The target was a DUF2203 family protein from Chloroflexota.

Target sequence: MERRQFTLDEANALVPWLEETFQRLANMRREQTDAQSRLDELLEHRGSNGSSSSNETMQQAQGNVDRLARLMEEGFQDILAEGIIVRDVATGLVDFPSQREGREVFLCWIRGEEPIDFWHETNRGFAHRQPL

Starting nanobody, numbered sequentially along its chain: QVQLVESGGGLVQAGGTLKLSCAASGSISGILIMAWYRQAPGKQRELVASITFFLLTNYADSVKGRFTISKDNAENTLYLRMNSLKPEDTAVYYCKAQKDGYPDEYDYWGQGTQVTVSS

Computed backbone of the complex, before any changes:
């Protein structure tokens, strides 16, 4: 078996943690967007050539964007490390590989749902999910 | 299915600047990594730069400090700003998108855009 197979109970046990993780990712993405906007403003208002104070402020803004990128990647990798497939980071859509009637399917969860109530075939997606 | 369309290539003198764009469309939900590759005549395709959904970047040593990869997540457009261009940068530049998924959702490639740097 190439990847972890989840029971419904195992997947449900991870839902609170997924909710927390996606909330942290969403918060950091918002913070990163703000940091990127600050950097863009500083680059647009570069009037004098390379004053030391202006360069240091731009370096700090860039540093914030980079730091948040690393933190978000770490959180994302924690999800992947459990064997969970992330279909859409922005919406918090994931699939859990599982077994149903002797074949592999995906238990389907999107942020805001509790408990996991849906599944779909491995060659289908969210729009074709079926009740458990 | 993801469709990738590159633009911005052309002829430029050494020391010059170009900005490449790659517009992504179709089933773009879940793209986790985008990248620029290049292939010079008679050479293997090589990674130039990559960027994750979270804007974490990586660069080939040969372009580090000269090229900048960036991504507009709202417009699903990948950019490569190329400064201090050298004749050795002459190649067809390809955009690549990767999804995390099963075997049928691997890599997607654009058709490429030619960059020619004259000495």
């Amino acid at each position: 078996m190439e990847r972890r197979q989840f029971t419904l109970d195992e997947a449900n046990a991870l839902v609170p943690w997924l909710e927390e993780t996606f909330q942290r990712l969403a918060n950091m993405r918002r913070e990163q967007t703000d940091a990127q906007s600050r950097l863009d403003e500083l680059l647009e208002h570069r009037g004098s050539n390379g004053s030391s104070s202006s360069n240091e402020t731009m370096q700090q803004a860039q540093g914030n964007v980079d730091r948040l990128a690393r933190l978000m990647e770490e959180g994302f990798q924690d999800i992947l490390a459990e064997g969970i497939i992330v279909r859409d980071v922005a919406t918090g859509l994931v699939d859990f590989p599982s077994q149903r009637e002797g074949r592999e399917v995906f238990l389907c969860w999107i942020r805001g749902e509790e408990p996991i109530d849906f599944w779909h075939e491995t060659n289908r997606g969210f729009a074709h999910r079926q009740p458990l | 299915q993801v469709q990738l369309v590159e633009s911005g290539g052309g002829l430029v003198q050494a020391g010059g600047t170009l900005k490449l764009s790659c517009a992504a469309s179709g089933s773009i939900s879940g793209i986790l990594i985008m990248a620029w590759y290049r292939q010079a005549p008679g050479k293997q395709r090589e990674l130039v730069a990559s960027i994750t959904f979270f804007l974490l970047t990586n660069y080939a040593d040969s372009v580090k400090g000269r090229f900048t990869i960036s991504k507009d997540n709202a417009e699903n457009t990948l950019y490569l700003r190329m400064n201090s261009l050298k004749p050795e940068d002459t190649a067809v530049y390809y955009c690549k998108a990767q999804k995390d998924g099963y075997p049928d959702e691997y890599d997607y490639w654009g058709q490429g855009t030619q960059v020619t740097v004259s000495s």

All structures and outcomes here were computed, so each verdict reflects a predicted interface rather than a measurement.

## Trial 1: position 102

The first substitution was Tyr102→Asn in the binder's CDR3, where the tyrosine lay against target Ile85. It was predicted to be harmless but brought no gain, so the starting design remained the baseline. Asn102 still touched Ile85, suggesting that this contact did not need a ring. Elsewhere, binder Phe53 gained target Ala90 and binder Phe54 lost target Arg29.

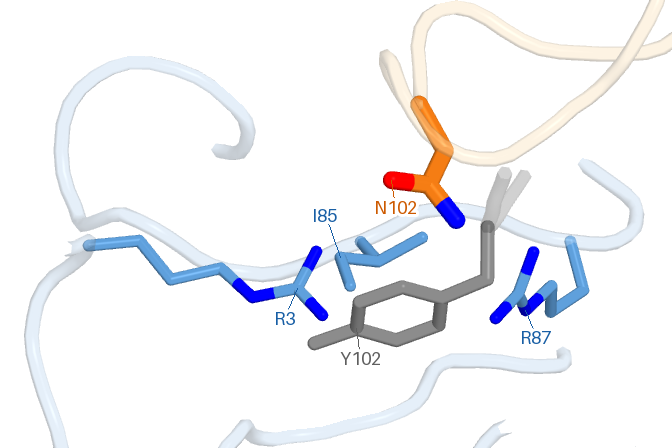
Tyr102→Asn with the old binder laid onto the new pose, showing the old side chain in gray, the new in orange, and target Arg3, Ile85 and Arg87 in blue. These views use one predicted model apiece and draw its polar contacts as dashes; the description keeps to bonds found in a majority of the models.

## Trial 2: position 54

Phe54→Arg replaced a CDR2 ring that sat among target Leu25, Arg29, Met72, Glu73, Phe76 and Val89, with its backbone hydrogen-bonded to target Gln32. The substitution was computed to be strongly unfavorable. No reliable pose emerged, probably because this largely nonpolar pocket could not compensate for burying a charge.

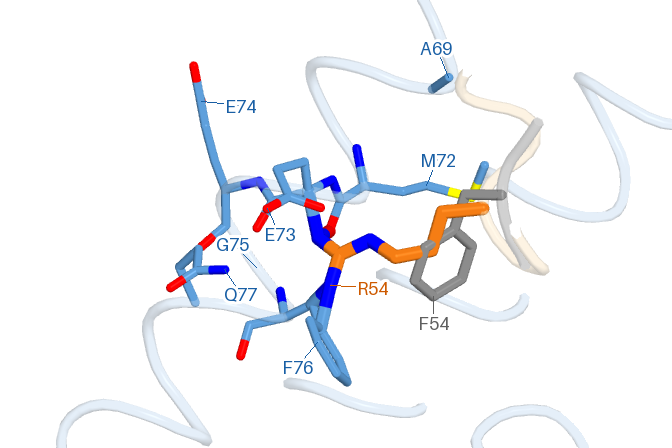
Phe54→Arg with target Ala69, Met72, Glu73, Phe76 and Gln77.

## Trial 3: positions 30, 56 and 100

Gly30→Asn/Leu56→Ile/Asp100→Leu changed one residue in each CDR. Gly30 had only grazed target Arg87 and Asp88, Leu56 had rested on target Ala69 and Glu73, and Asp100 had skimmed target Ile85, Val86 and Arg87. The combination was predicted to be helpful and became the baseline.

Asn30 now met target Asp88, Ile56 kept the leucine's partners, and Leu100 settled along the target strand from Val86 to Asp88. Closer packing and the removal of a negative charge near Asp88 may both have contributed, but no substitution was isolated.

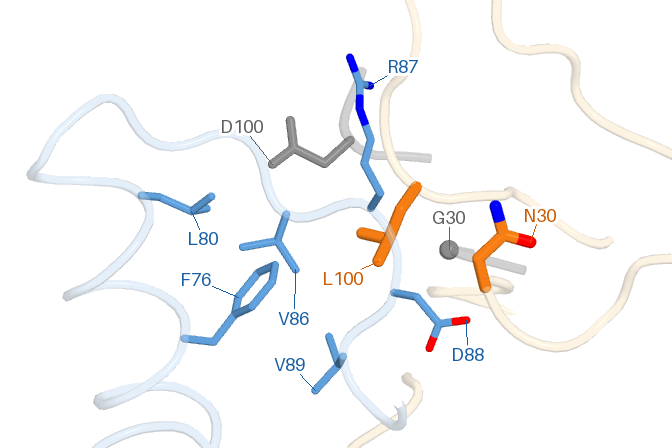
Asp100→Leu and Gly30→Asn with target Phe76, Val86, Arg87, Asp88 and Val89.

## Trial 4: positions 54, 100 and 102

Next came Phe54→Val/Leu100→Tyr/Tyr102→Asn. Phe54 had occupied its pocket, Leu100 had lined target Val86 to Asp88, and Tyr102 had touched target Arg87 and Gly125. This set was predicted to be very harmful, and the binder could not be placed with confidence. Valine was plausibly too short to fill the pocket, although the CDR3 substitutions may have shared the blame.

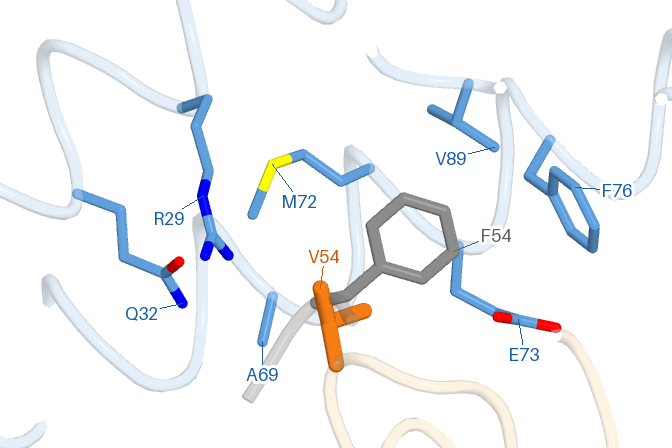
Phe54→Val with target Arg29, Gln32, Met72, Phe76 and Val89.

## Trial 5: positions 29, 53 and 103

Before Ser29→Lys/Phe53→Glu/Pro103→Asn, the serine had hydrogen-bonded to target Asp88, the phenylalanine had covered target Arg29, Val89 and Ala90, and the proline had brushed target Arg87. Together the substitutions were computed to be strongly unfavorable, leaving no trustworthy pose. A carboxylate facing the nonpolar Val89 and Ala90 was one likely cost, though its effect could not be separated from the others.

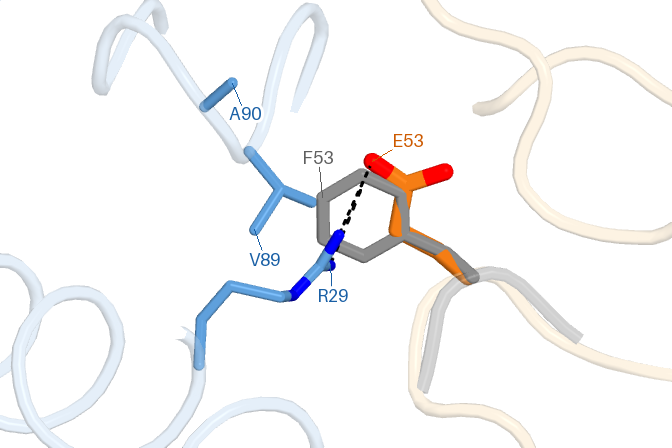
Phe53→Glu with target Arg29, Val89 and Ala90.

## Trial 6: position 30

Asn30→Trp enlarged the CDR1 residue that lay against target Asp88. It was predicted to be very harmful. Trp30 lost Asp88 and made only glancing contact with target Arg87. The broad, rigid indole may have been unable to settle beside this charged stretch of strand.

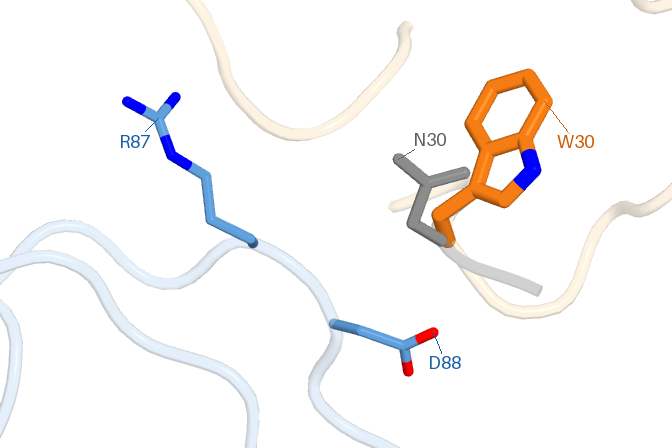
Asn30→Trp with target Arg87 and Asp88.

## Trial 7: positions 32, 56 and 98

In Leu32→Tyr/Ile56→Leu/Gln98→Leu, only the outgoing Ile56 had steady partners in the baseline, target Ala69 and Glu73. The set was computed to be favorable and was carried forward as the new baseline.

Tyr32 lay against target Phe76 and hydrogen-bonded to Glu73, the restored Leu56 added target Arg70, and Leu98 made no lasting contact. Binder Thr52 also gained a hydrogen bond to Glu73, and the backbone of binder Pro103 gained one to target Arg87. In exchange, binder Ser29 lost its bond to target Asp88 and binder Leu100 loosened from the strand. Tyrosine's ring and hydroxyl seemed well matched to neighboring aromatic and acidic residues, but this trial alone could not assign credit.

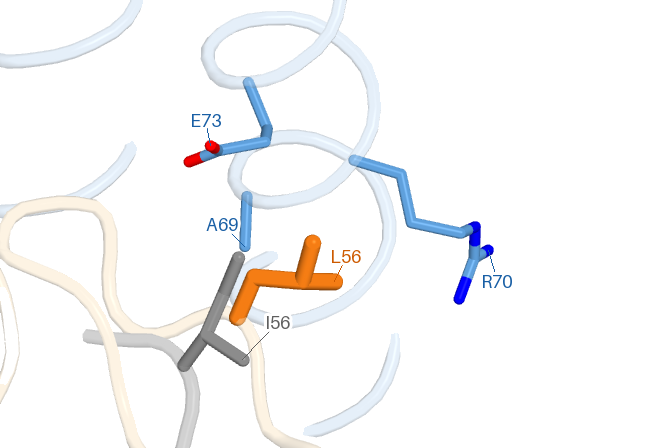
Ile56→Leu with target Ala69, Arg70 and Glu73.

## Trial 8: positions 30, 53 and 102

The substitutions were Asn30→Tyr/Phe53→Tyr/Tyr102→Gly. Asn30 had touched target Asp88, and Phe53 target Arg29 and Val89. Tyr102 by now sat among target Arg87, Asp95, His120, Arg124 and Gly125, with a hydrogen bond to Asp95. The trio was predicted to be harmful.

Tyr30 contacted Arg87 and Asp88, while Tyr53 kept Val89 and made a backbone hydrogen bond to Arg29. Gly102 scarcely reached the target, and binder Gly101 lost its backbone bond to Arg87. Removing the ring at 102 was the likeliest cost, since it had more partners than in trial 1 and glycine may also have loosened the loop.

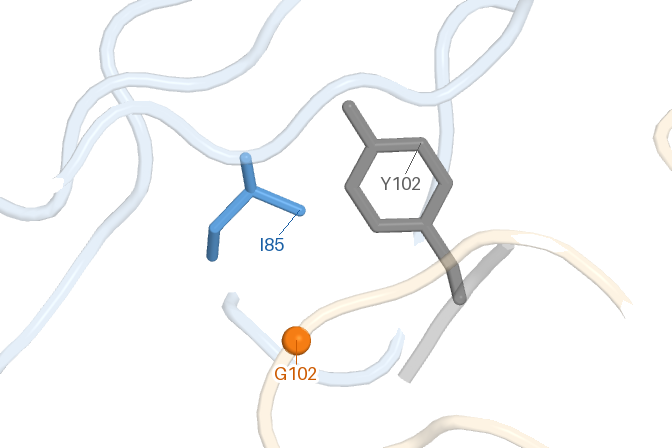
Tyr102→Gly with target Ile85, the old binder laid onto the new pose.

## Trial 9: position 30

Asn30→Arg put a positive charge where the asparagine had met target Asp88. It was computed to be neutral, and the baseline kept Asn30. Arg30 preserved the Asp88 contact, perhaps because a flexible polar chain could adapt where tryptophan could not. Meanwhile, binder Tyr102 traded target Asp95 for Thr122 and Asn123, and binder Phe54 gained target Leu25.

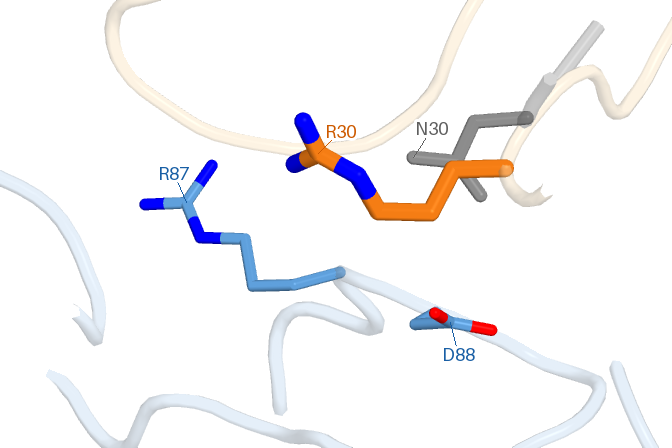
Asn30→Arg with target Arg87 and Asp88.

## Trial 10: positions 30, 54 and 100

Asn30→Gln/Phe54→Ile/Leu100→Glu altered the contact with target Asp88, the ring in the nonpolar pocket, and a leucine that only skimmed target Val86, Arg87 and Val89. The combination was predicted to be very harmful, and no dependable pose was found. Branched isoleucine may have fitted poorly in place of a flat ring, and Glu100 returned a negative charge to the vicinity of Asp88. Neither was tested alone.

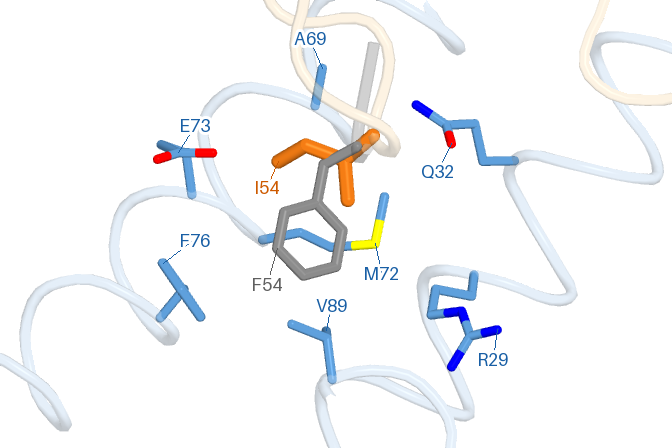
Phe54→Ile with target Met72, Glu73, Phe76 and Val89, the variant laid onto the earlier design's pose.

## Trial 11: position 32

Tyr32→Ser shortened the CDR1 side chain that hydrogen-bonded to target Glu73 and leaned on target Phe76. This single substitution was computed to be strongly unfavorable. Ser32 held neither contact. A hydroxyl alone was apparently insufficient without the ring to carry it to Glu73 and cover Phe76, which supported a role for Tyr32 in the gain of trial 7.

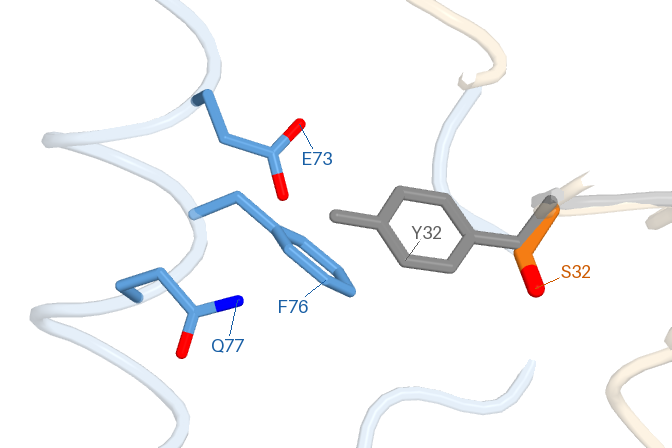
Tyr32→Ser with target Glu73, Phe76 and Gln77.

## Trial 12: positions 32, 101 and 103

Tyr32→Gly/Gly101→Tyr/Pro103→Asn replaced the same partner of target Glu73 and Phe76, along with two CDR3 residues whose backbones hydrogen-bonded to target Arg87. The result was predicted to be very harmful.

Gly32 had no steady partner, Tyr101 lay on target Ile85 and Arg87 without the backbone bond, and Asn103 merely brushed target Arg3. Binder Tyr102 also lost target Asp95. Given trial 11, removing Tyr32 might have been enough, though disturbing CDR3 probably added to the cost.

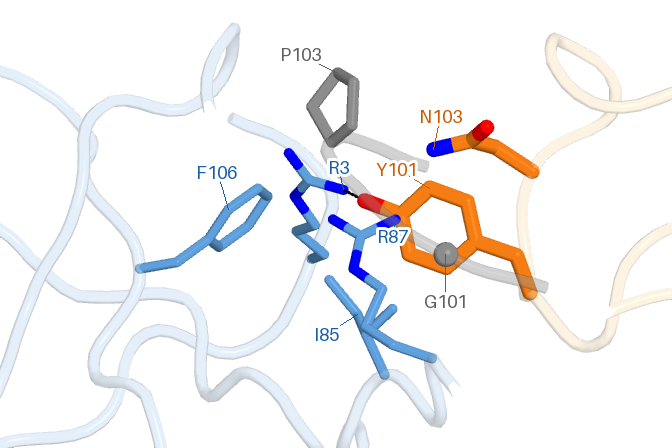
Gly101→Tyr and Pro103→Asn with target Arg3, Ile85, Arg87 and Phe106, the old binder laid onto the new pose.

## Trial 13: positions 55, 100 and 102

Before Leu55→Phe/Leu100→Val/Tyr102→Arg, Leu55 had rested on target Gln32, Leu100 had lightly touched the target strand, and Tyr102 had filled the site around target Arg87, Asp95 and His120. These substitutions were computed to be unfavorable.

Val100 fitted against target Phe76, Val86 and Val89, but Phe55 only grazed target Gln32 and Ala69, and Arg102 hardly reached Arg87. Binder Asn30 also lost target Asp88. Repulsion between the two arginines and the loss of tyrosine packing may have outweighed the valine's new contacts.

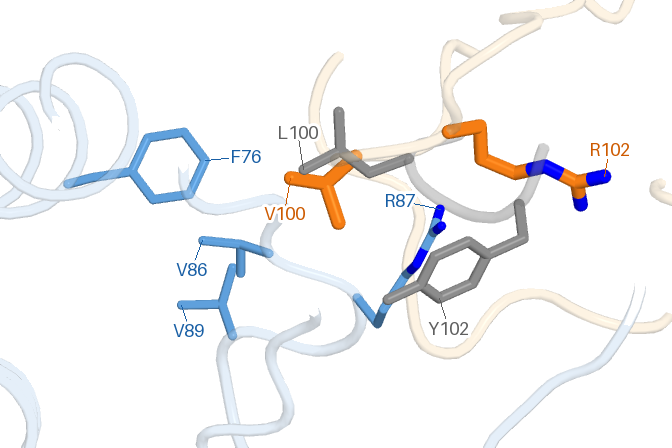
Tyr102→Arg and Leu100→Val with target Phe76, Val86, Arg87 and Val89, the old binder laid onto the new pose.

## Trial 14: positions 30, 54 and 104

Asn30→Gln/Phe54→Leu/Asp104→Glu involved the neighbor of target Asp88, the ring beside target Met72, Phe76 and Val89, and an aspartate in marginal contact with target Arg87. The set was predicted to be very harmful and gave no credible pose. Every variant lacking Phe54 had ended this way, suggesting that the pocket needed the ring's shape as well as its hydrophobicity. Only arginine, however, had been tried there alone.

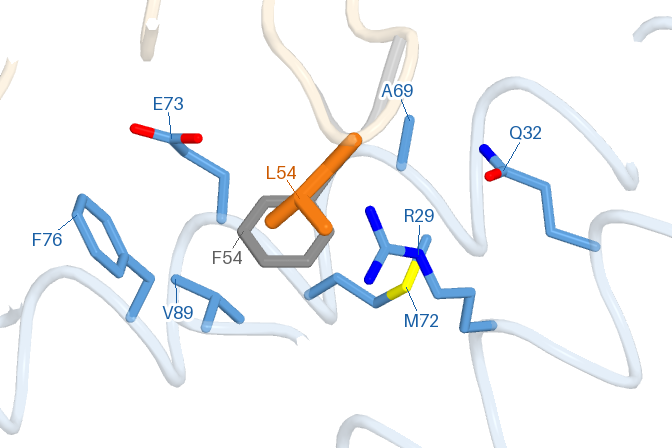
Phe54→Leu with target Arg29, Gln32, Met72, Phe76 and Val89.

## Trial 15: position 105

Glu105→Pro replaced a CDR3 residue that had formed a salt bridge with target Arg87 in the starting design but had no steady partner in the baseline. The substitution was predicted to be helpful, and this design became the baseline.

Pro105 made no lasting contact either. Binder Tyr32 added packing against target Glu73, and binder Phe53 gained a backbone hydrogen bond to target Arg29 as Phe54 lost touch with it. Direct contacts did not explain the gain, but proline may have steadied the loop in a suitable shape.

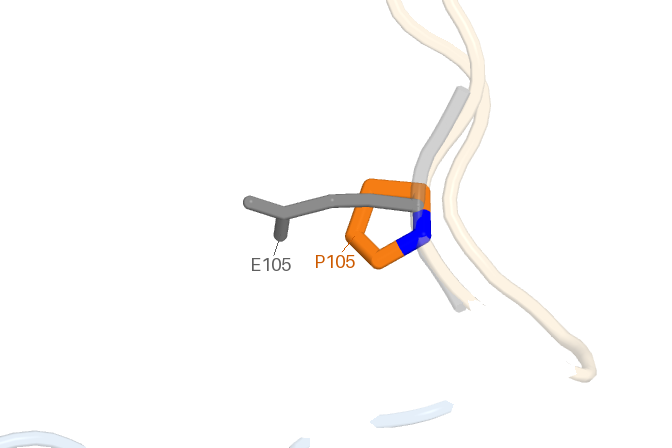
Glu105→Pro, with no target residue close enough to be drawn.

## Trial 16: position 103

Pro103→Asn changed a residue whose backbone hydrogen-bonded to target Arg87. It was computed to be unfavorable, so the proline stayed. Asn103 had no stable contact, and binder Tyr102 switched its hydrogen bond from target Asp95 to the backbone of target Phe126. Proline's restricted geometry had probably helped aim its carbonyl at Arg87.

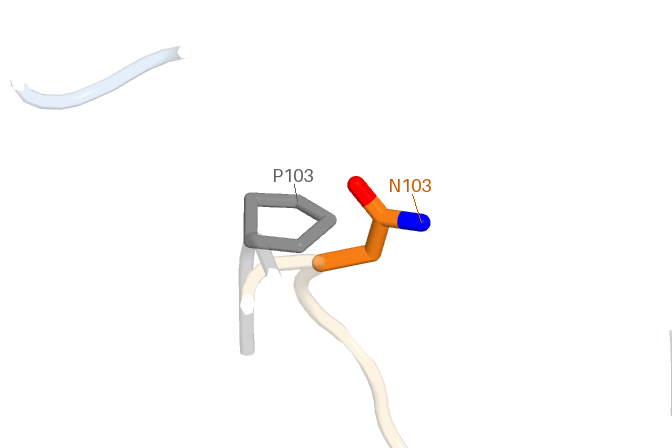
Pro103→Asn, with no target residue near enough to be shown.

## The final design

The best design overall came from trial 15 and was computed to be far more favorable than the start. It carried Gly30→Asn/Leu32→Tyr/Gln98→Leu/Asp100→Leu/Glu105→Pro, and its interface was predicted with confidence.

Final sequence: QVQLVESGGGLVQAGGTLKLSCAASGSISNIYIMAWYRQAPGKQRELVASITFFLLTNYADSVKGRFTISKDNAENTLYLRMNSLKPEDTAVYYCKALKLGYPDPYDYWGQGTQVTVSS

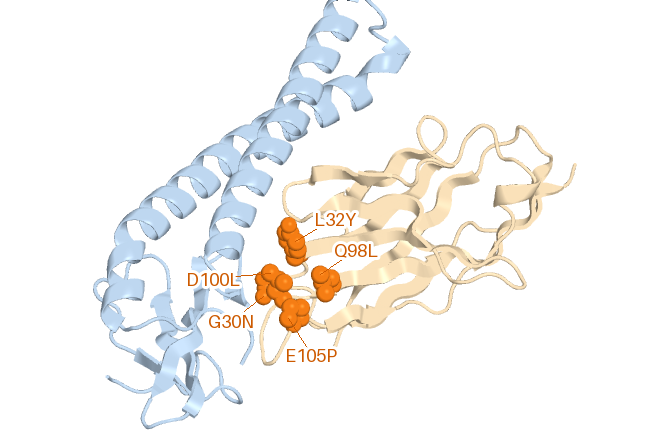
The whole final complex, with the target pale blue, the binder pale orange and the side chains that differ from the start as orange spheres.

## What the predictions favored

Against the target's helices, the predictions favored two aromatic binder residues. Phe54 filled the pocket formed by target Met72, Glu73, Phe76 and Val89, and Tyr32 spanned Glu73 and Phe76. Around them, binder Thr52 supplied another hydrogen bond to Glu73, while the hydrophobic Phe53, Leu55 and Leu56 covered the adjoining surface.

At the target's strands, they favored a polar residue at binder position 30, with asparagine and arginine serving about equally beside target Asp88. In CDR3, Gly101 and Pro103 offered backbone hydrogen bonds to target Arg87, Tyr102 reached target Asp95 and His120, and Pro105 helped without a steady contact. The leucines at binder positions 98 and 100 arrived in helpful combinations, but their separate value remained unknown.

The clearest things to avoid in the binder were arginine at 54, a short side chain at 32, tryptophan at 30 and asparagine in place of Pro103. On the weaker evidence of combined substitutions, the predictions also disfavored aliphatic residues at 54, an acid at 53, and glycine or arginine at 102 once the tyrosine was fully engaged.